# Side-chain chemistry at a helical site on pyrophosphatase PpaX

This site on pyrophosphatase PpaX posed a problem of mixed chemistry. Aromatic rings and small alanines lay close to lysines, arginines and polar loops, so a binder had to cover nonpolar surface while leaving nearby charges paired or in water. The starting design was a helical minibinder of 93 residues.

Target sequence: MNVKAVIFDWDGTLIDSVDHIAESLQQAAIELGYPNLELEAYRDIVGLGMIEALHKLYPGVSDEEIVRIREGYAGYFFKKVTTPQNVFDGMADVVADIRTSGRGCSVATGKSRRGLAQALTTSGLGHHFDTSRCADETRSKPDPLMLEEILEFYGFQPEDAVMIGDTHYDLEMAKRIGMPAIGVEWGAHSREVLLDCQPHAVVNSVGDLRRVLGL

Starting binder sequence: GELTEEQKERIDEAVDRLFAGEADSDEQQELLEVMQRIAEKEGARLPEYFFSHLLDFVGEDTEEGRRFMRRLFREFMERIIRRRREELRRERQ

Modelled complex:
Amino acid sequence: MNVKAVIFDWDGTLIDSVDHIAESLQQAAIELGYPNLELEAYRDIVGLGMIEALHKLYPGVSDEEIVRIREGYAGYFFKKVTTPQNVFDGMADVVADIRTSGRGCSVATGKSRRGLAQALTTSGLGHHFDTSRCADETRSKPDPLMLEEILEFYGFQPEDAVMIGDTHYDLEMAKRIGMPAIGVEWGAHSREVLLDCQPHAVVNSVGDLRRVLGL
Amino acid sequence: GELTEEQKERIDEAVDRLFAGEADSDEQQELLEVMQRIAEKEGARLPEYFFSHLLDFVGEDTEEGRRFMRRLFREFMERIIRRRREELRRERQ
Repeated sequence: MNVKAVIFDWDGTLIDSVDHIAESLQQAAIELGYPNLELEAYRDIVGLGMIEALHKLYPGVSDEEIVRIREGYAGYFFKKVTTPQNVFDGMADVVADIRTSGRGCSVATGKSRRGLAQALTTSGLGHHFDTSRCADETRSKPDPLMLEEILEFYGFQPEDAVMIGDTHYDLEMAKRIGMPAIGVEWGAHSREVLLDCQPHAVVNSVGDLRRVLGL
Repeated sequence: GELTEEQKERIDEAVDRLFAGEADSDEQQELLEVMQRIAEKEGARLPEYFFSHLLDFVGEDTEEGRRFMRRLFREFMERIIRRRREELRRERQ
């Protein structure tokens, strides 16, 4: 694949965080008396901004209810035994090699700007990324606005970039503007779900991702 | 709790300043340093990826928002210290 820029999701694509997020949200919802939707439903929305995720999980949820669930989620996320949340094996090298190849590298994430700024520092990956867009700065996936803003930063057309993500929200976001996308199987969504978006590829290993990218 | 009154005050003050700062600001770094020093006094490691997730909950600058964030950071630090103390107790058994 010969593109000028590669755009990554964060949680579930670069960072092994999906189960902890999903389990914490499920626990908070159950404790507050909301229907238990099974863990898979909570995994499904990882990668969306929190407000959009809650509207999808619980249609008709009020602003006041969103605040309560968000606070409960925070409580459970930090109450459970802390699981190390690391860059997926091999992905740091992928990011570095994209930069070495002369291609742009960027992030489109459901995290807040403050959270991403710290995550970039903690991961040691921040200097590889030219720009980023966060859920609190723009519209939530699958709305393509964050990708359009990244393209504007570069002065590129959609076909000049590729979106890499672990959810159909990532792939649908790219599809809506004609940007090619690669789904990764190690995050929140299954191969079957990712293929429904008709991406350029779905990969199950970092090695396959490297081959598709020409690394 | 597991935090001294002085530690609670340092956390609260740093959280309050966080609302005045922007992402990746001196105020964000100051809060991290306060938390790191508290953890180090107890022989605990601060899991730095969780700091980024704590920051995802910073919202609008309201009294309610500040109160929530102060509580969240305090509870996180208390849990880190409590877990470390439990680890040491089990190692002695």

All structures and binding effects described here were computed, and none was measured. Each mutant was made from, and compared with, the best design so far, called the template.

## The third helix and its neighbors

For Q28S+F50K, the predicted effect on binding was unfavorable. The binder's Gln28, in helix 2, had only grazed the target's Arg114, Ala117 and Gln118, while Phe50, in helix 3, had rested against His20, Phe77 and Phe78. The mutant could not be placed reliably. Putting a charge among those rings was a plausible cause, though the substitutions were not separated.

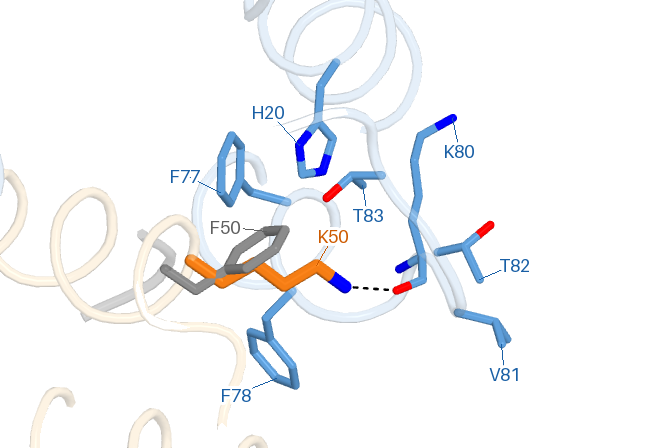
F50K beside the target's His20, Phe77, Phe78 and Lys80 to Thr83, with the old side chain gray, the new one orange and target residues blue. Each close-up shows one of several predicted models, with close polar atoms joined by dashes; the text follows the consensus of the predictions, so the two can differ.

The model indicated that D56L weakened the interface. The binder's Asp56 had formed a salt bridge with the target's Lys111 and hydrogen bonds with Ser112, including its backbone. Leucine, similar in size but nonpolar, could supply neither interaction. It made no lasting contact, and the binder adopted a different pose, suggesting that the carboxylate had helped position it.

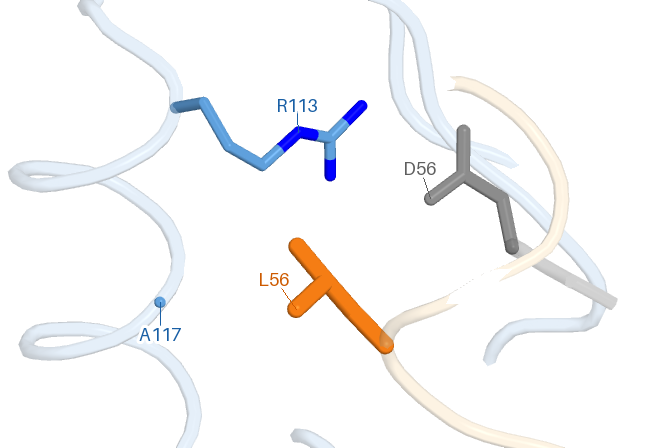
D56L near the target's Arg113 and Ala117, with the old binder laid onto the new pose.

What Y49D+L54D produced was much weaker predicted binding. The binder's Tyr49 had lain against the target's Ile15, Gln85, Thr122 and Ser123, and Leu54 against Phe78. No dependable pose emerged. Both substitutions traded packing surface for a short, charged group that is costly to bury, so either could have been responsible.

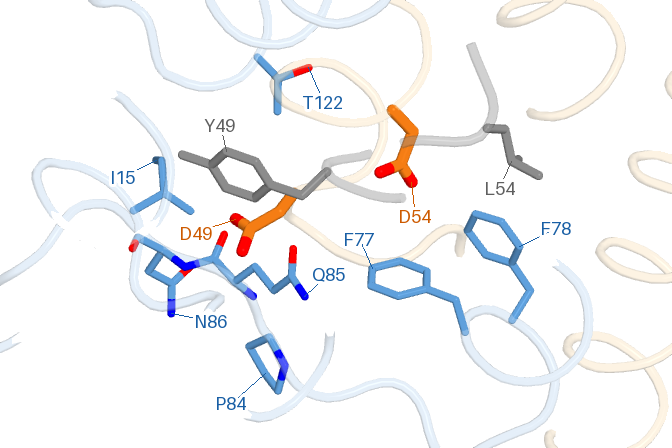
Y49D+L54D laid onto the earlier pose, with the target's Ile15, Phe77, Phe78, Gln85 and Thr122 among the residues drawn.

Against the target, F57R made for a far worse binder in the prediction. The binder's Phe57 had nestled against the target's Arg70, Tyr73, Ala74 and Phe78, with a backbone hydrogen bond to Arg70. The mutant's placement was uncertain, but arginine would probably have brought positive charge near Arg70 while giving up the phenyl ring's fit.

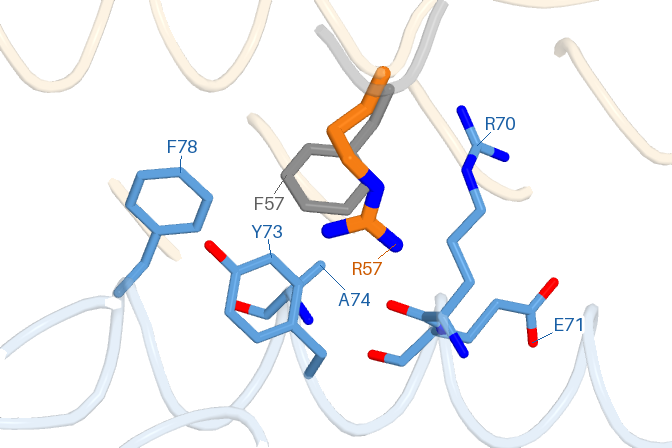
F57R laid onto the earlier pose, beside the target's Arg70, Glu71, Tyr73, Ala74 and Phe78.

The computed effect of F50N was strongly unfavorable, and no clear binding mode remained. A small polar amide was unlikely to cover the target's His20, Phe77 and Phe78 as phenylalanine had. This single substitution showed that the design depended on position 50, in keeping with the earlier lysine mutant.

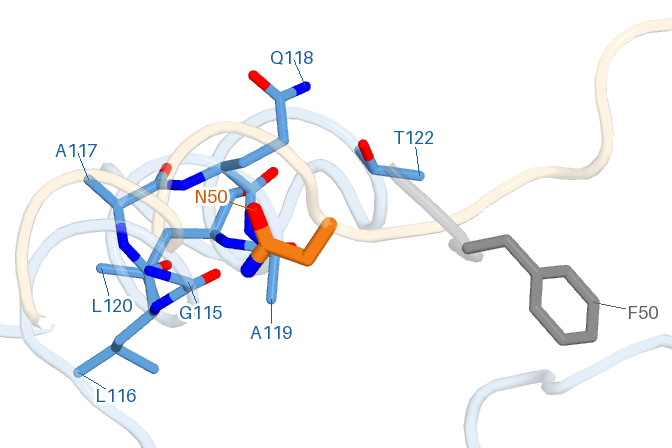
F50N laid onto the earlier pose, with the target's Gly115 to Leu120 and Thr122 drawn.

According to the model, Q28H+F68K greatly weakened the interface. Gln28 had been marginal, whereas the binder's Phe68, in helix 4, had leaned on the target's Glu71. Lysine might have paired with that glutamate, but the complex was too uncertain to show it. Lost ring packing or a poorly accommodated histidine could each have contributed.

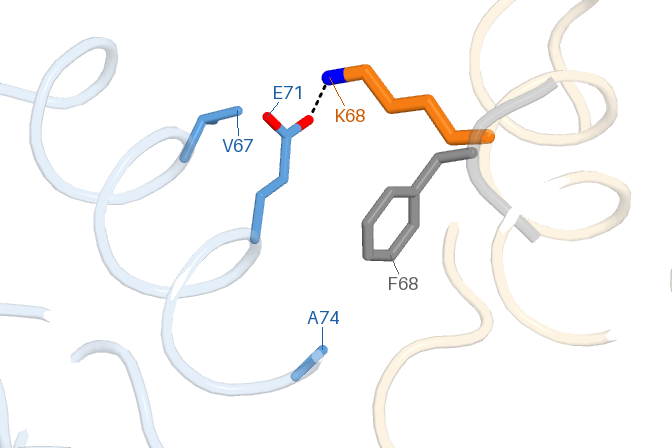
F68K beside the target's Val67, Glu71 and Ala74.

F57P produced much weaker predicted binding and no trustworthy pose. Proline removed the ring that had met the target's Tyr73, Ala74 and Phe78. It also constrains the backbone and lacks an amide hydrogen, so it may have distorted the end of helix 3, where the binder's main chain had bonded to the target's Arg70.

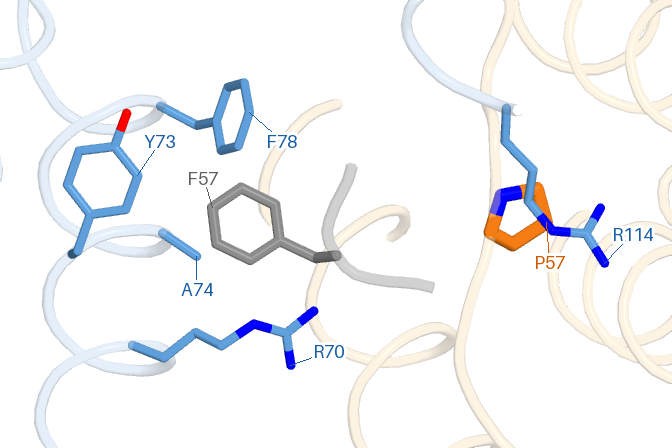
F57P laid onto the earlier pose, near the target's Arg70, Tyr73, Ala74, Phe78 and Arg114.

F57W made for a worse binder in the model, although the loss was smaller than with arginine or proline. Its pose, too, was unreliable. Aromatic character perhaps preserved some compatibility, while the larger indole may have fitted poorly against the target's Arg70, Tyr73 and Ala74.

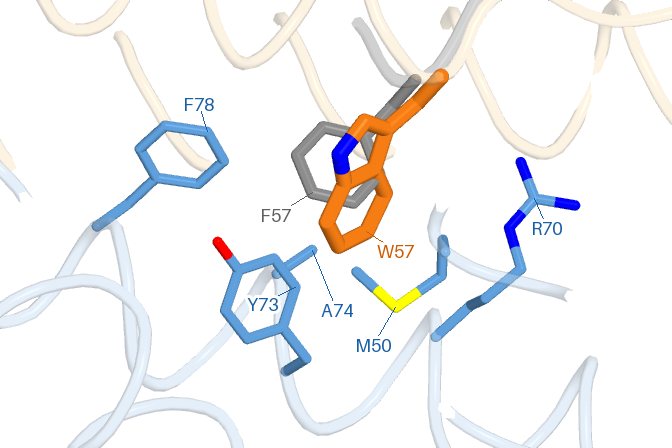
F57W with the target's Met50, Arg70, Tyr73, Ala74 and Phe78.

## Loop and rim positions

For P47N, the predicted effect was favorable for binding, and this mutant became the template. The binder's Pro47, in the loop before helix 3, had made no consistent contact, and Asn47 only brushed the target's Thr83. Further along, the binder's Ser52 gained hydrogen bonds to Lys111 and the Gly115 backbone, while losing its packing on Gly115; the binder's Leu18 stopped packing on Arg114. The benefit may have been indirect, with a more flexible loop letting helix 3 settle differently.

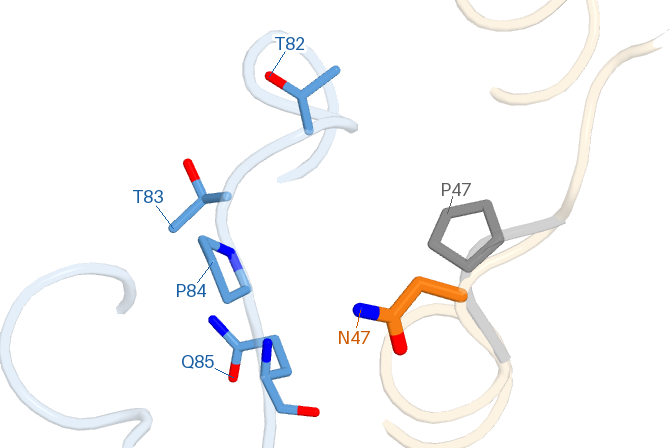
P47N beside the target's Thr82, Thr83, Pro84 and Gln85.

The model indicated that F19L weakened the interface. At this position in the binder's first helix, phenylalanine and leucine both made only glancing contact with the target's Arg114. The contacts did not explain the loss.

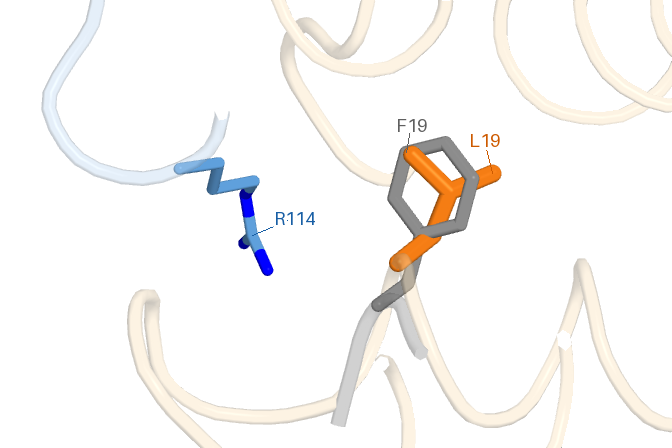
F19L near the target's Arg114.

R71A left predicted binding essentially unaltered, and the template was kept. The binder's Arg71, in helix 4, had formed a salt bridge with the target's Glu71, whereas alanine had no steady partner. The ion pair apparently contributed little, as is common where water competes for both charges.

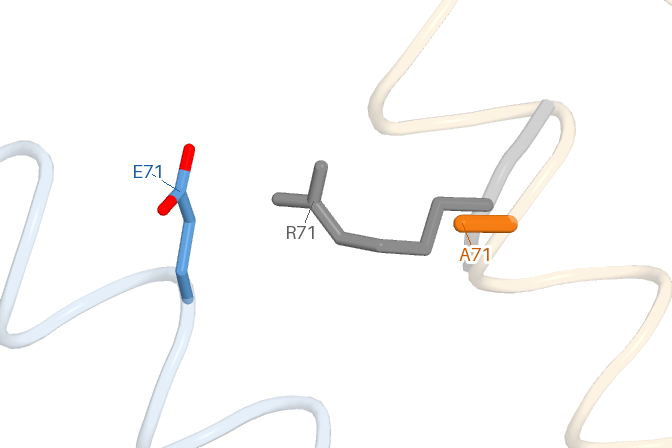
R71A opposite the target's Glu71.

## The surface around the target's Phe78

Against the target, L54F made for a worse predicted binder. Both the old leucine and the new phenylalanine packed against the target's Phe78, so the added bulk found no new partner. The ring may have crowded this face of helix 3, although the contacts did not establish that.

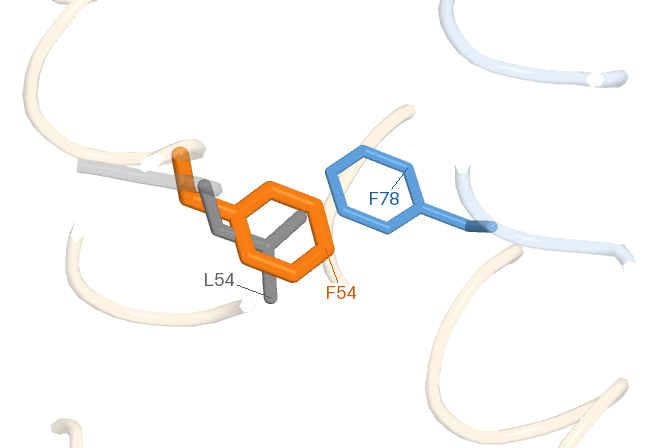
L54F against the target's Phe78.

The computed effect of L54G was unfavorable. Glycine scarcely reached the target's Phe78, and the binder's His53 left that ring to pack on and hydrogen-bond with Tyr73. The binder's Asp56 gained packing on Ser112, but Ser52 lost its hydrogen bonds to Lys111 and Gly115. Position 54 seemed to need some side chain, both to cover Phe78 and to support the helix.

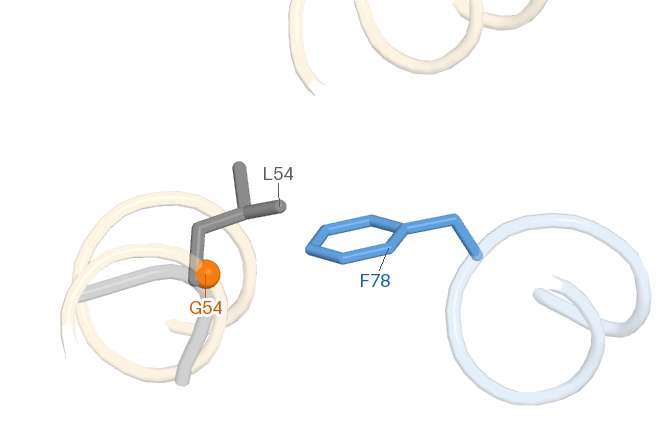
L54G next to the target's Phe78.

In the model, F57D severely weakened the interface and left the pose unresolved. Aspartate might have complemented the target's Arg70, but it offered little nonpolar surface to Tyr73, Ala74 and Phe78. With either charge faring badly here, shape and hydrophobic packing appeared to matter most.

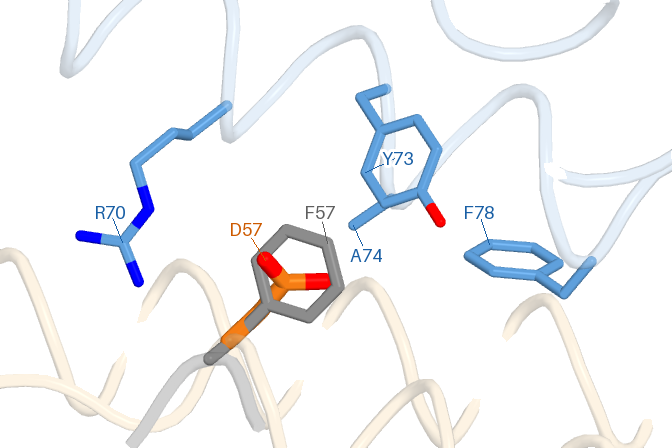
F57D among the target's Arg70, Tyr73, Ala74 and Phe78.

## The fourth helix and flanking contacts

What R79E produced was tighter predicted binding, and it was carried into the template. Both Arg79 and Glu79 of the binder lay against the target's Lys79. Replacing like charges with opposite ones probably helped, though no salt bridge appeared. The binder's Arg83 also gained a hydrogen bond to that lysine's backbone, while Phe57 lost contact with the target's Phe78.

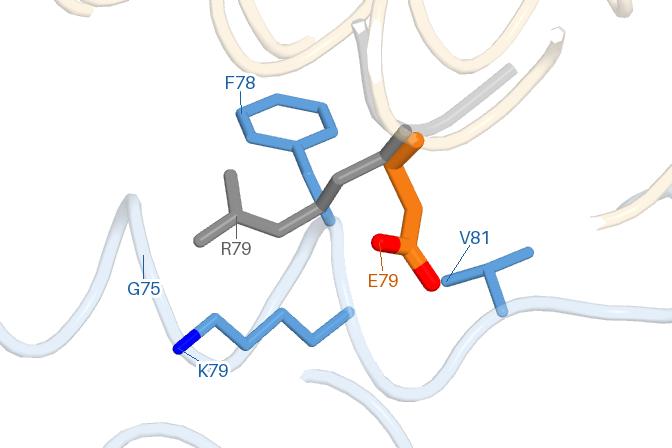
R79E beside the target's Gly75, Phe78, Lys79 and Val81.

L54A+R83H made for a better binder in the prediction and became the template. The binder's Ala54 still packed on the target's Phe78, while His83 rested on Thr82 instead of bonding to the Lys79 backbone as arginine had. The binder's Tyr49 gained contact with Asn86 and Phe50 with Thr83, while Leu72 left Ala74. Alanine may have allowed closer seating without glycine's flexibility, and histidine reduced positive charge near the target's lysines, but neither substitution was tested alone.

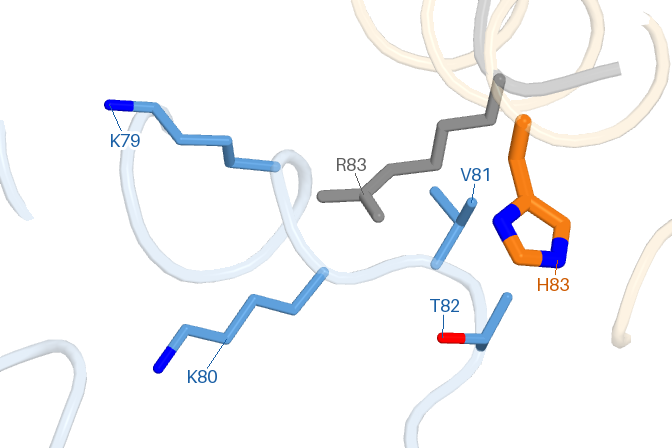
R83H with the target's Lys79, Lys80, Val81 and Thr82.

For G21N+A54D, the predicted effect was strongly unfavorable, with no credible pose. The binder's Gly21, in a loop, had hydrogen-bonded through its backbone to the target's Arg114, and asparagine may have altered that turn. Asp54 replaced a methyl group against the target's Phe78 with a charge. Both mutants containing Asp54 fared very poorly, which cast suspicion on it without isolating it.

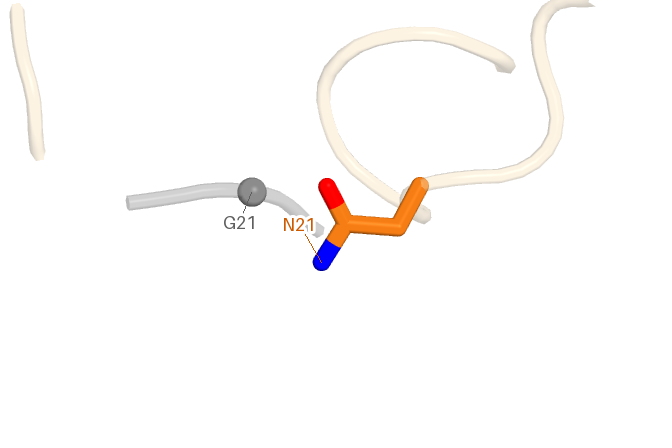
G21N laid onto the earlier pose, with no target residue close enough to be drawn.

## What the target favored

The best design carried P47N+L54A+R79E+R83H. Its predicted binding was far better than the starting design's, and its interface was modelled with confidence.

Final binder sequence: GELTEEQKERIDEAVDRLFAGEADSDEQQELLEVMQRIAEKEGARLNEYFFSHALDFVGEDTEEGRRFMRRLFREFMEEIIRHRREELRRERQ

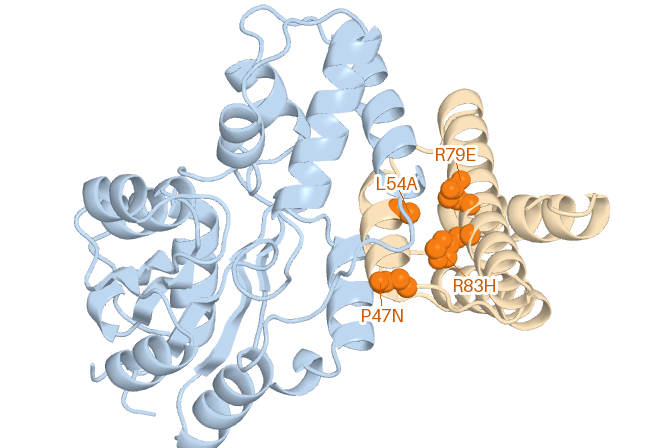
The final complex, with the target pale blue, the binder pale orange and side chains that differ from the start as orange spheres.

The predictions favored a third helix anchored by phenylalanines: the binder's Phe50 against the target's His20, Phe77 and Phe78, and Phe57 against Arg70, Tyr73 and Ala74. Asp56 supplied the charged partner for the target's Lys111 and bonded to Ser112, supported by Ser52. The binder's Tyr49, Phe68 and Gly21 seemed worth keeping, though each was changed only alongside another residue.

At binder position 54, the model preferred a nonpolar side chain no larger than leucine, with alanine succeeding in company with His83. Toward the edges, it favored asparagine over proline at 47, glutamate at 79 facing the target's Lys79, and phenylalanine over leucine at 19, while Arg71 was dispensable. The predictions argued against charged or small polar groups on the aromatic patch, proline or tryptophan at 57, glycine or phenylalanine at 54, and a hydrophobic replacement for Asp56.